# An antibody Fv at the surface of a Deinococcus DinB-like protein

The starting design was an antibody Fv whose heavy chain lay against helices of the target, a DinB-like domain-containing protein from Deinococcus, while its light chain reached across to the neighbouring strands and loop. All structures and binding outcomes described here were computed, and none was measured.

Target sequence: MTPRISELCALLQEANFDPWESVSSVLHLTGPRAERLKAHILETKQNDWKLIGSVVQVPLPPADLASMLEYELQVLRNLEDSSLDLPLQYCDREMTVAGMIRLSARHSVWHAGQMALKHLD

Starting design: VH: QVQLVQSGAEVKKPGSSVKVSCKASGGTSKDAEISWVRQAPGQGLEWMGGIVPIFETANYAQKFQGRVTITADESTSTAYMELSSLRSEDTAVYYCARDGYWMGPIEFWGQGTLVTVSS VL: DIVMTQSPDSLAVSLGERATINCKSSQSLYDIDFQGDSLAWYQQKPGQPPKLLIYWASTLKSGVPDRFSGSGSGTDFTLTISSLQAEDVAVYYCQQYYIDYYTFGQGTKVEIK

Modelled complex:
């Protein structure tokens, strides 16, 4: 595993599985708002990895969020370092595969934090 | 494509409150933020705060914390800005504005709502 | 809050001449995930809402004439109108959209000399 892949894996491990502020730390939350936000996180990650899949050979993303969090790490560990610099079009901006992975993690942690703050129903 | 339509002009007395609506149509991003930006006569643009409707939680500029409440009703695609304890210096055009995607620039602007605060 | 400072406050330029507006932020606007500077330029004419011209510091919004360009990075940014036209008379604002809070520069009024 190269230093760049290892660094991204550490970031993604924290974003997905940190005990306190990760996506997995809020998977247990229920209610209409929590389910809406979890569905949104899943859909966004699926779209992000389909976009990555347009320039890198990767398996199709899974259909549930818990599996999605594991899928991301498994796929990332097996990427070639040169894949991280491949360009892709996100909205009206050109980004790299590495940038997309970081943005996807950042987006999901943002939503997880919002769920945790409002959970106290 | 994306269109933002605001409620009409209002004339208010000092000490009252105003609530401006902004109905959004079009667009594809569920993460889009609806911002409120005001402009006093002859003055610059001033961001007041915003809301991402799927969160139902607003962020506020420090200057407006405590006086402004920003809400959204996703079922009607409408955002609201309520400013309380109005003063004459709150006389301004109030814009709603929307980014095109999460963390992107403000791309779409409503027509503006003139709020006049006078005795 | 990130403070955005424009210079000059007003600018008079002859038709067909170059207009240059500077914007400085109180901290870097570079976003490593988007790999760009979270800086936009807006044009506002009297009685109208602002119009997006440039975003990510240098990307021209579709439909904006190519005489408009943006440059700079980090904390120092520039809007250039290469050949001023009569319809370019307006107030121009820079705006940061870094992280959760937005701030605008104070504006620069551009007039025909």
């Amino acid at each position: 595993m190269t230093p760049r892949i290892s660094e991204l894996c550490a970031l993604l491990q924290e974003a997905n599985f940190d005990p306190w502020e990760s996506v997995s730390s809020v998977l247990h939350l229920t209610g209409p708002r929590a389910e809406r936000l979890k569905a949104h996180i899943l859909e966004t990650k699926q779209n992000d990895w389909k976009l990555i899949g347009s320039v890198v050979q990767v398996p199709l993303p899974p259909a549930d969020l818990a599996s999605m969090l594991e899928y991301e790490l498994q796929v990332l560990r097996n990427l070639e370092d040169s894949s991280l610099d491949l360009p892709l079009q996100y909205c009206d901006r050109e980004m790299t595969v590495a940038g997309m992975i970081r943005l996807s993690a950042r987006h999901s942690v943002w939503h997880a934090g919002q769920m945790a703050l409002k959970h106290l129903d | 494509q994306v269109q933002l339509v605001q409620s009409g002009a209002e004339v208010k007395k000092p000490g009252s409150s105003v609530k401006v609506s902004c109905k959004a149509s079009g667009g594809t991003s569920k993460d889009a933020e609806i911002s409120w930006v005001r402009q006093a006569p002859g003055q610059g643009l001033e961001w007041m705060g915003g809301i991402v409707p799927i969160f139902e939680t607003a962020n506020y500029a420090q200057k407006f914390q405590g006086r402004v409440t920003i809400t959204a009703d996703e079922s009607t695609s409408t955002a609201y800005m309520e400013l309380s304890s109005l003063r004459s210096e709150d006389t301004a055009v109030y814009y709603c504005a929307r980014d095109g995607y999460w963390m992107g620039p403000i791309e779409f602007w409503g027509q503006g709502t003139l709020v006049t605060v006078s005795s | 809050d990130i403070v955005m400072t424009q210079s000059p406050d007003s600018l008079a330029v002859s038709l067909g001449e170059r207009a240059t507006i500077n914007c400085k932020s109180s901290q870097s606007l570079y976003d490593i995930d988007f790999q760009g500077d979270s800086l936009a330029w807006y044009q506002q004419k009297p009685g109208q809402p602002p119009k997006l011209l440039i975003y990510w510091a240098s990307t021209l919004k579709s439909g904006v004439p190519d005489r408009f360009s943006g440059s700079g990075s980090g904390t120092d940014f520039t809007l250039t109108i290469s050949s001023l036209q009569a319809e370019d008379v307006a107030v121009y604002y820079c705006q940061q959209y870094y992280i959760d809070y937005y701030t605008f520069g104070q504006g620069t009024k551009v007039e025909i000399k």

Antibody residues carry the prefix H: or L: and are numbered sequentially along each chain; target residues have no prefix. In CDR-H1, H:K30 formed a salt bridge with E43, and H:D31 hydrogen-bonded to H40, H107 and H111. CDR-H2 covered the stretch from R33 to H40 and extended towards W110 and Q114, while H:W102 of CDR-H3 rested on L103, R106, H107 and W110. In CDR-L1, L:D31 paired with R106, L:D33 paired with R102 and R106, and L:F34 lay against Y90 and L103. Other light-chain residues met D92 and R93.

Each step made one substitution in the working design, meaning the best design up to that point, and was judged against it.

## CDR-H1 and the target's histidines

The first step, H:D31P, was expected to reduce affinity. The aspartate had hydrogen-bonded to H40, H107 and H111, whereas the proline lay against W110 and Q114 in an altered binding pose. Proline has no polar side-chain group and restricts the backbone, so the change probably removed an anchor that had held the loop to the histidines.

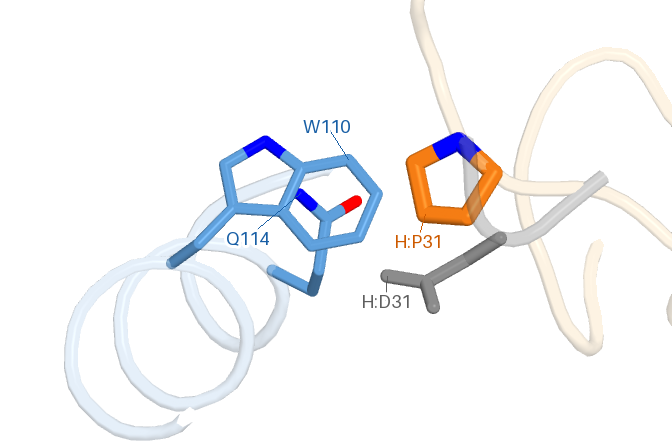
H:D31P beside target W110 and Q114, with the old binder laid onto the new pose, the old side chain in gray, the new one in orange and target residues in blue. Here and below, any dashes link polar atoms that lie close in one sampled model; the text goes by what most predictions agree on, which may be fewer bonds.

With H:E33P, the Fv was less likely to bind, by the model. Neither residue made a stable contact with the target, but H:D31 lost its packing against H40 and H107, and the salt bridge from H:E56 to R36 disappeared. The effect appeared to be indirect, perhaps through a change in loop shape. Neither proline was kept.

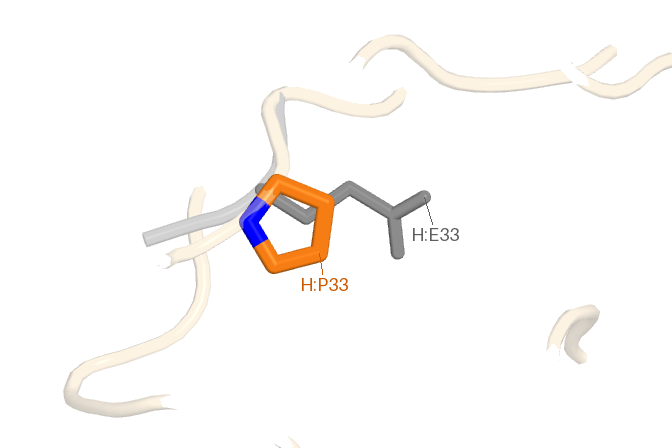
The site of H:E33P, with no target residue near enough to be drawn.

## CDR-L1 beside R93 and R106

L:G36L was expected to lower affinity. Glycine had only grazed R93; leucine packed against it, and the backbone hydrogen bond from L:Q35 to R93 was lost. New contacts appeared elsewhere, including L:F34 against M95 and a salt bridge from H:E74 to R36, so the contacts alone did not explain the result. A bulky, nonpolar side chain may have been a poor neighbour for this arginine.

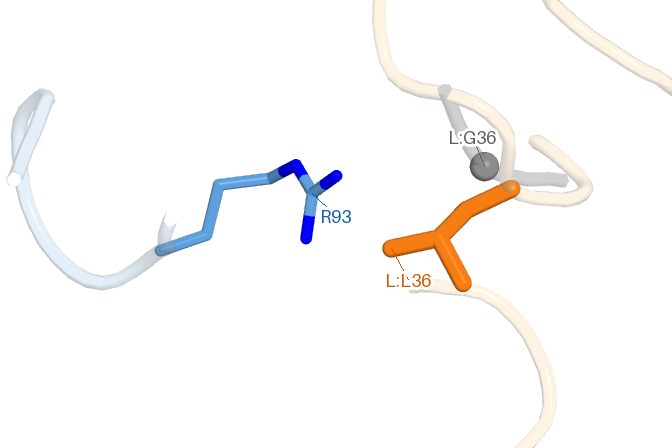
L:G36L next to target R93.

The substitution L:D31W left the Fv far less likely to bind, by the model. The aspartate had formed a salt bridge with R106, and with tryptophan in its place the complex could no longer be modelled reliably. Lost charge and added bulk were both plausible causes, and this step could not separate them. The starting sequence remained the working design.

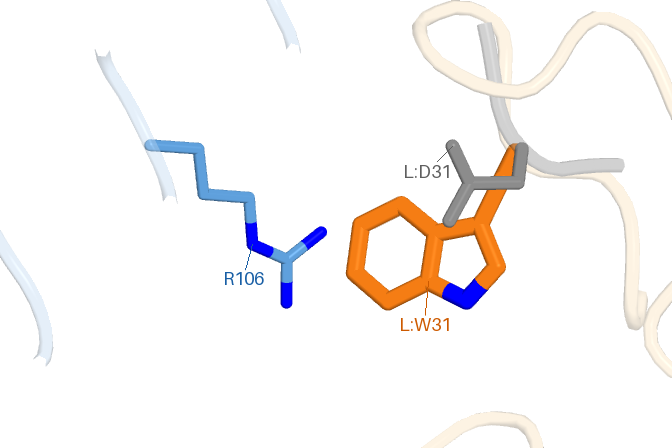
L:D31W in relation to target R106.

## The helical contacts of CDR-H2 and CDR-L1

H:I54Y was expected to enhance affinity, and it entered the working design. Isoleucine had touched R36, L37 and H40, while tyrosine packed only against R36. Around it, H:F55 gained H40 but left W110 and Q114, H:T57 settled against Q114, and H:E56 lost its salt bridge to R36. An aromatic ring can lie favourably along an arginine side chain, which may have helped, although this mixture of gains and losses offered no clear explanation.

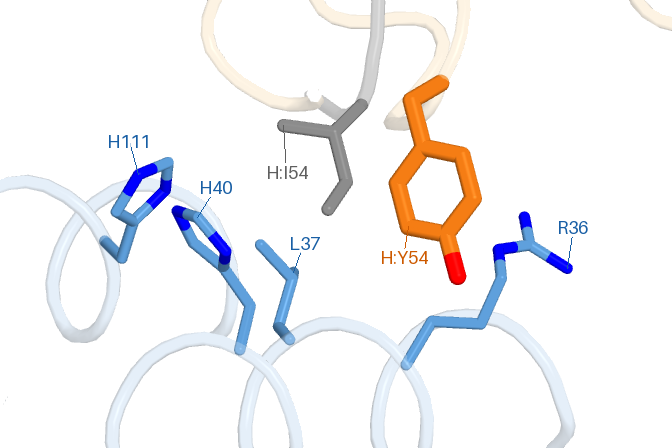
H:I54Y among target R36, L37, H40 and H111.

Next, L:D33N made the Fv less likely to bind, by the model, and was set aside. Asparagine kept the packing against R102 and L103 and also touched R106, but could not reproduce the aspartate's salt bridge to R106. The hydrogen bond from L:Y55 to D92 was lost too. Because the two side chains are nearly the same size, the missing negative charge was the likeliest cause.

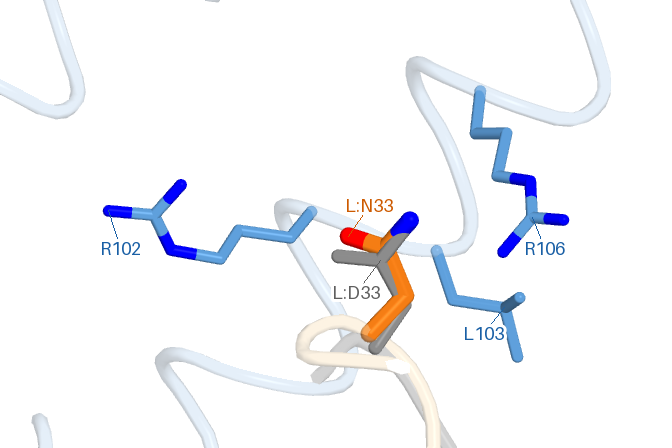
L:D33N with target R102, L103 and R106.

A gain in affinity was expected from H:F55S, which was carried forward alongside H:I54Y. Phenylalanine had packed against L37, H40 and H111. Serine preserved the backbone hydrogen bond to R33 and the contact with L37, and it both touched and hydrogen-bonded to Q114. In addition, H:K30 came against H40, and H:D31 and H:V52 against W110. Removing the ring apparently let neighbouring residues approach the helices while supplying a polar partner for the glutamine.

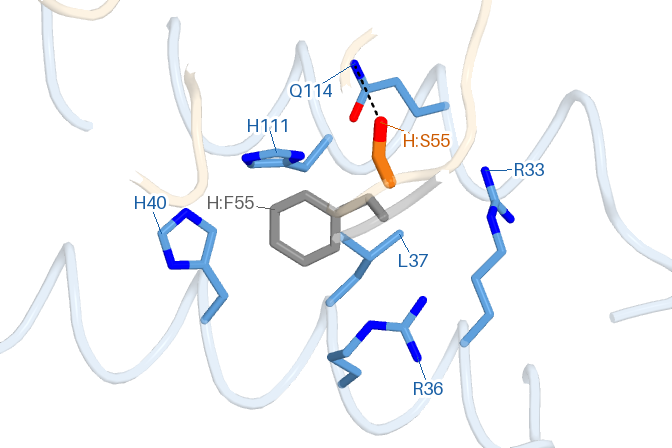
H:F55S with target R33, R36, L37, H40, H111 and Q114.

## CDR-H3 and the light chain around D92 and R93

H:W102F was expected to leave affinity about the same, and tryptophan was retained. Phenylalanine still rested on L103, H107 and W110, although it no longer reached R106. The smaller aromatic ring seemed sufficient to cover this largely nonpolar patch.

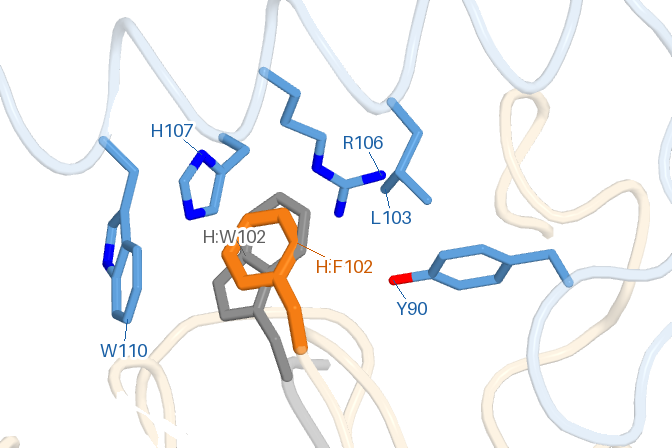
H:W102F among target Y90, L103, R106, H107 and W110.

The Fv carrying L:W56H, in CDR-L2, was about as likely to bind as the working design, by the model. Histidine packed against R93, as tryptophan had, and added a hydrogen bond to it. L:F34 gained contact with R93 and M95, while L:Q35 lost its backbone hydrogen bond to R93. These changes may have offset one another, and the substitution was not adopted.

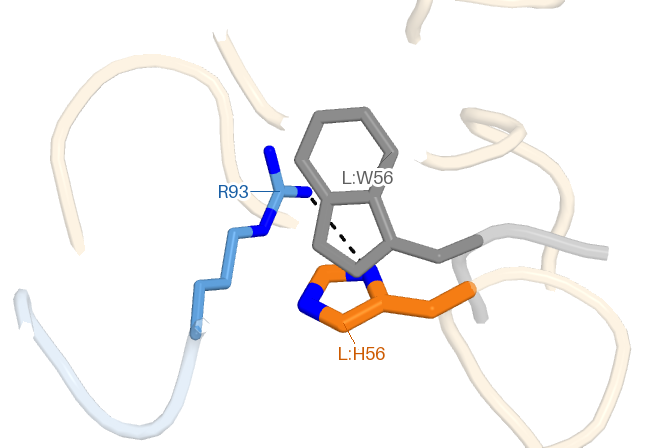
L:W56H beside target R93.

In the adjacent framework position, L:Y55G brought no appreciable change in expected affinity. The tyrosine had packed against D92 and hydrogen-bonded to it; glycine made no lasting contact, and H:Y101 came against D92 instead. The tyrosine stayed, but its interaction appeared dispensable, possibly because CDR-H3 could partly compensate.

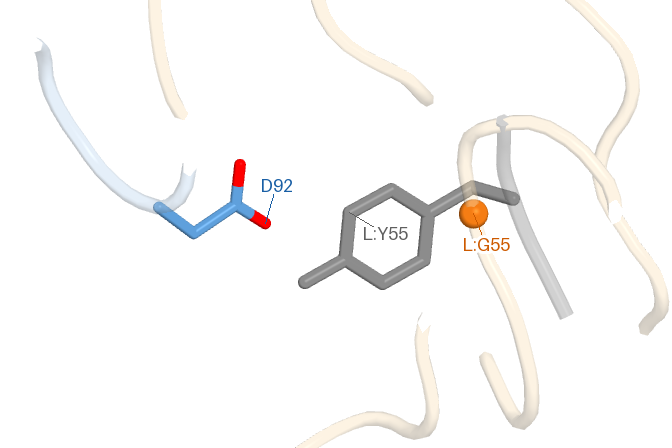
L:Y55G near target D92.

With L:G36S, the Fv was more likely to bind, by the model, and the serine joined the working design. It hydrogen-bonded to R93, which glycine had scarcely reached. L:T59 also formed a hydrogen bond to R93, and L:F34 packed against R93 and M95, while the backbone hydrogen bonds from L:F34 and L:Q35 to R93 were lost. Leucine at this position had also cost the L:Q35 bond, so that loss alone was unlikely to account for its poorer result. The contrast suggested that R93 was better served by a small polar partner than by nonpolar bulk.

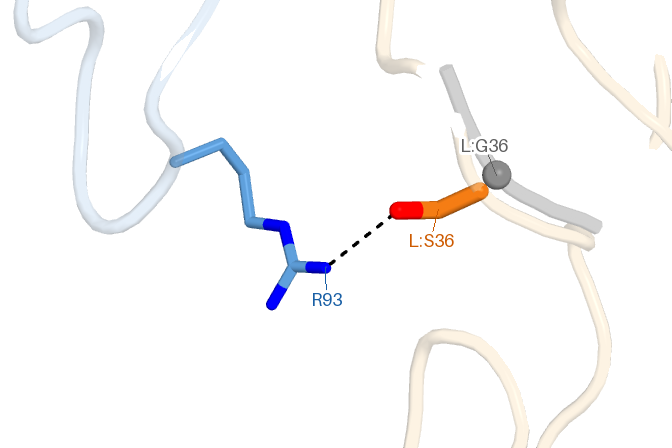
L:G36S next to target R93.

H:D99T, in CDR-H3, was expected to have little effect on affinity and was not kept. Neither aspartate nor threonine engaged the target consistently, and the only contact gained was that of H:D31 with H40. The result was consistent with a position lying outside the binding surface.

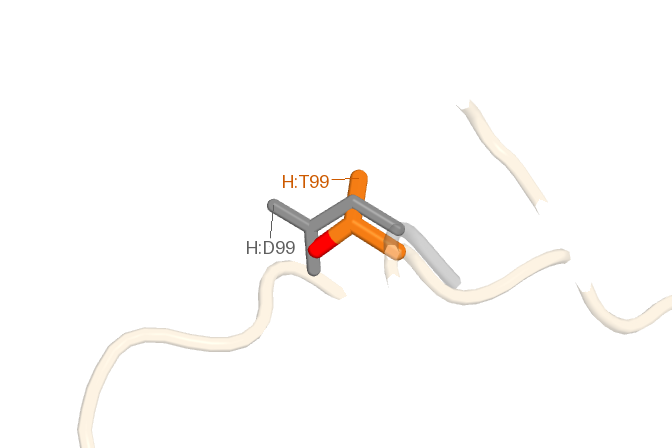
The site of H:D99T, where no target residue lies close enough to be shown.

## The contacts at Q114 and R106

H:S55G was expected to reduce affinity. The backbone hydrogen bond to R33 survived, but the packing against L37 and Q114 and the hydrogen bond to Q114 did not. H:D31 also left W110 and L:D33 lost its salt bridge to R102, although H:E56 gained one with R33. The earlier benefit of serine therefore seemed to involve more than making room.

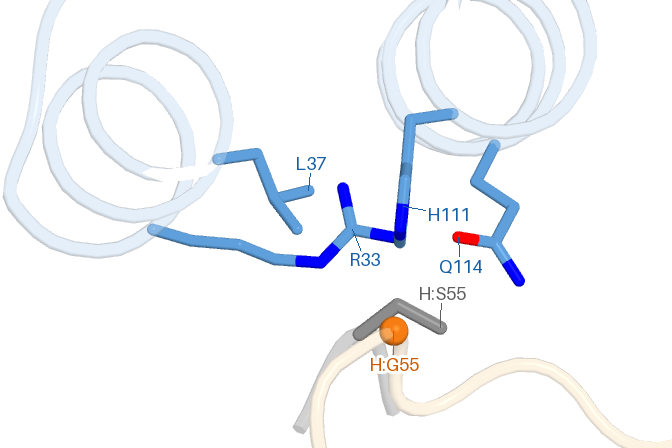
H:S55G with target R33, L37, H111 and Q114.

Threonine at the same position, H:S55T, gave an Fv that was less likely to bind, by the model. It kept the backbone bond to R33 and the packing against L37 and Q114, but lacked the hydrogen bond to Q114. Its extra methyl group may have turned the hydroxyl away. Serine was retained, as the only one of the four residues examined here that made this bond.

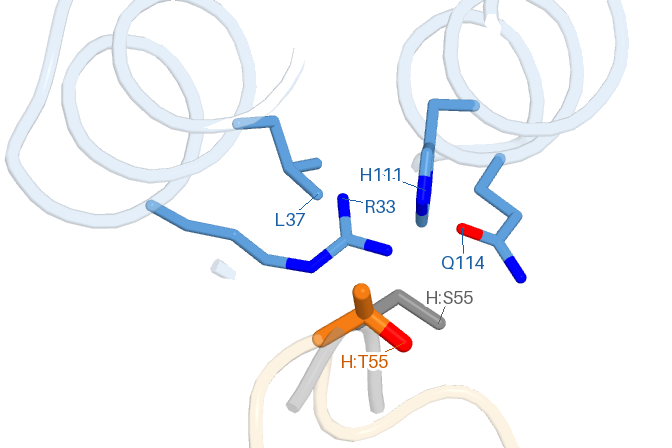
H:S55T with target R33, L37, H111 and Q114.

L:D33N, now tested in the design containing H:F55S and L:G36S, was again expected to reduce affinity. Here the aspartate had formed salt bridges with both R102 and R106. Asparagine instead hydrogen-bonded to R106 and the backbone of G99 and touched L103, while H:M103 came against R106. These neutral interactions apparently could not replace the charge pairing, and aspartate remained.

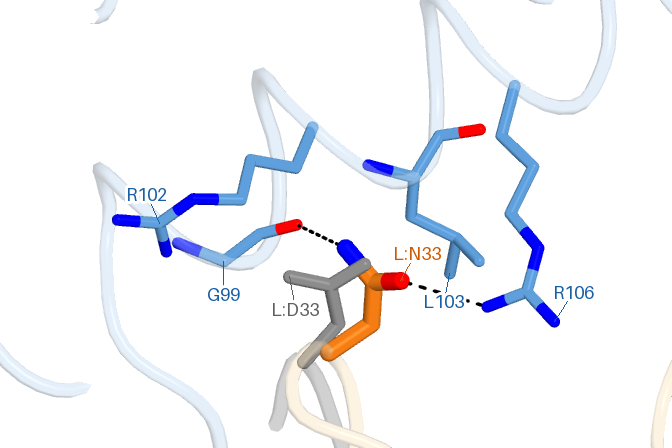
L:D33N with target G99, R102, L103 and R106.

## The interface as a whole

The best design combined H:I54Y, H:F55S and L:G36S. By the model, it was far more likely to bind than the starting Fv, and its interface was predicted with confidence. In this complex, H:Y54 lay against R36, L37 and H40 and made a backbone hydrogen bond to R36.

Final design: VH: QVQLVQSGAEVKKPGSSVKVSCKASGGTSKDAEISWVRQAPGQGLEWMGGIVPYSETANYAQKFQGRVTITADESTSTAYMELSSLRSEDTAVYYCARDGYWMGPIEFWGQGTLVTVSS VL: DIVMTQSPDSLAVSLGERATINCKSSQSLYDIDFQSDSLAWYQQKPGQPPKLLIYWASTLKSGVPDRFSGSGSGTDFTLTISSLQAEDVAVYYCQQYYIDYYTFGQGTKVEIK

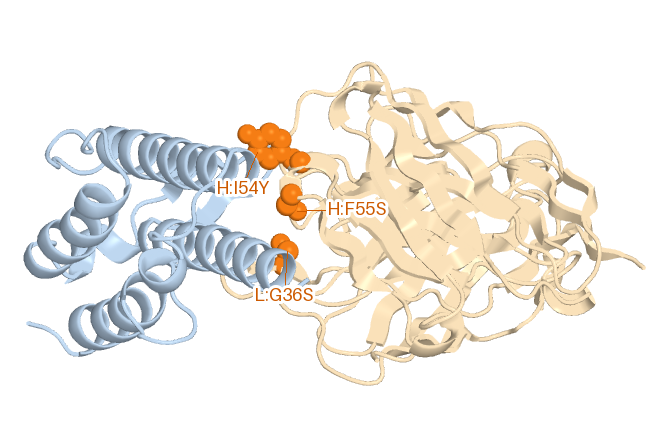
The whole final complex, with the target in pale blue, the binder in pale orange and the side chains that differ from the start as orange spheres.

The predictions favoured a binder that met this target's polar groups with well-matched partners. Aspartates at L:31 and L:33 suited the basic patch of R102 and R106, and aspartate at H:31 suited H40, H107 and H111. Tyrosine was preferred to isoleucine at H:54, beside R36, and either tryptophan or phenylalanine at H:102 covered L103, H107 and W110. Serine was favoured at H:55 and L:36, where a small side chain could hydrogen-bond to Q114 and R93, respectively. L:55, L:56 and H:99 tolerated the changes tried.

The changes to avoid, by the same predictions, were proline at H:31 or H:33, replacement of the CDR-L1 aspartates with neutral or bulky residues, leucine at L:36, and side chains at H:55 that failed to hydrogen-bond to Q114.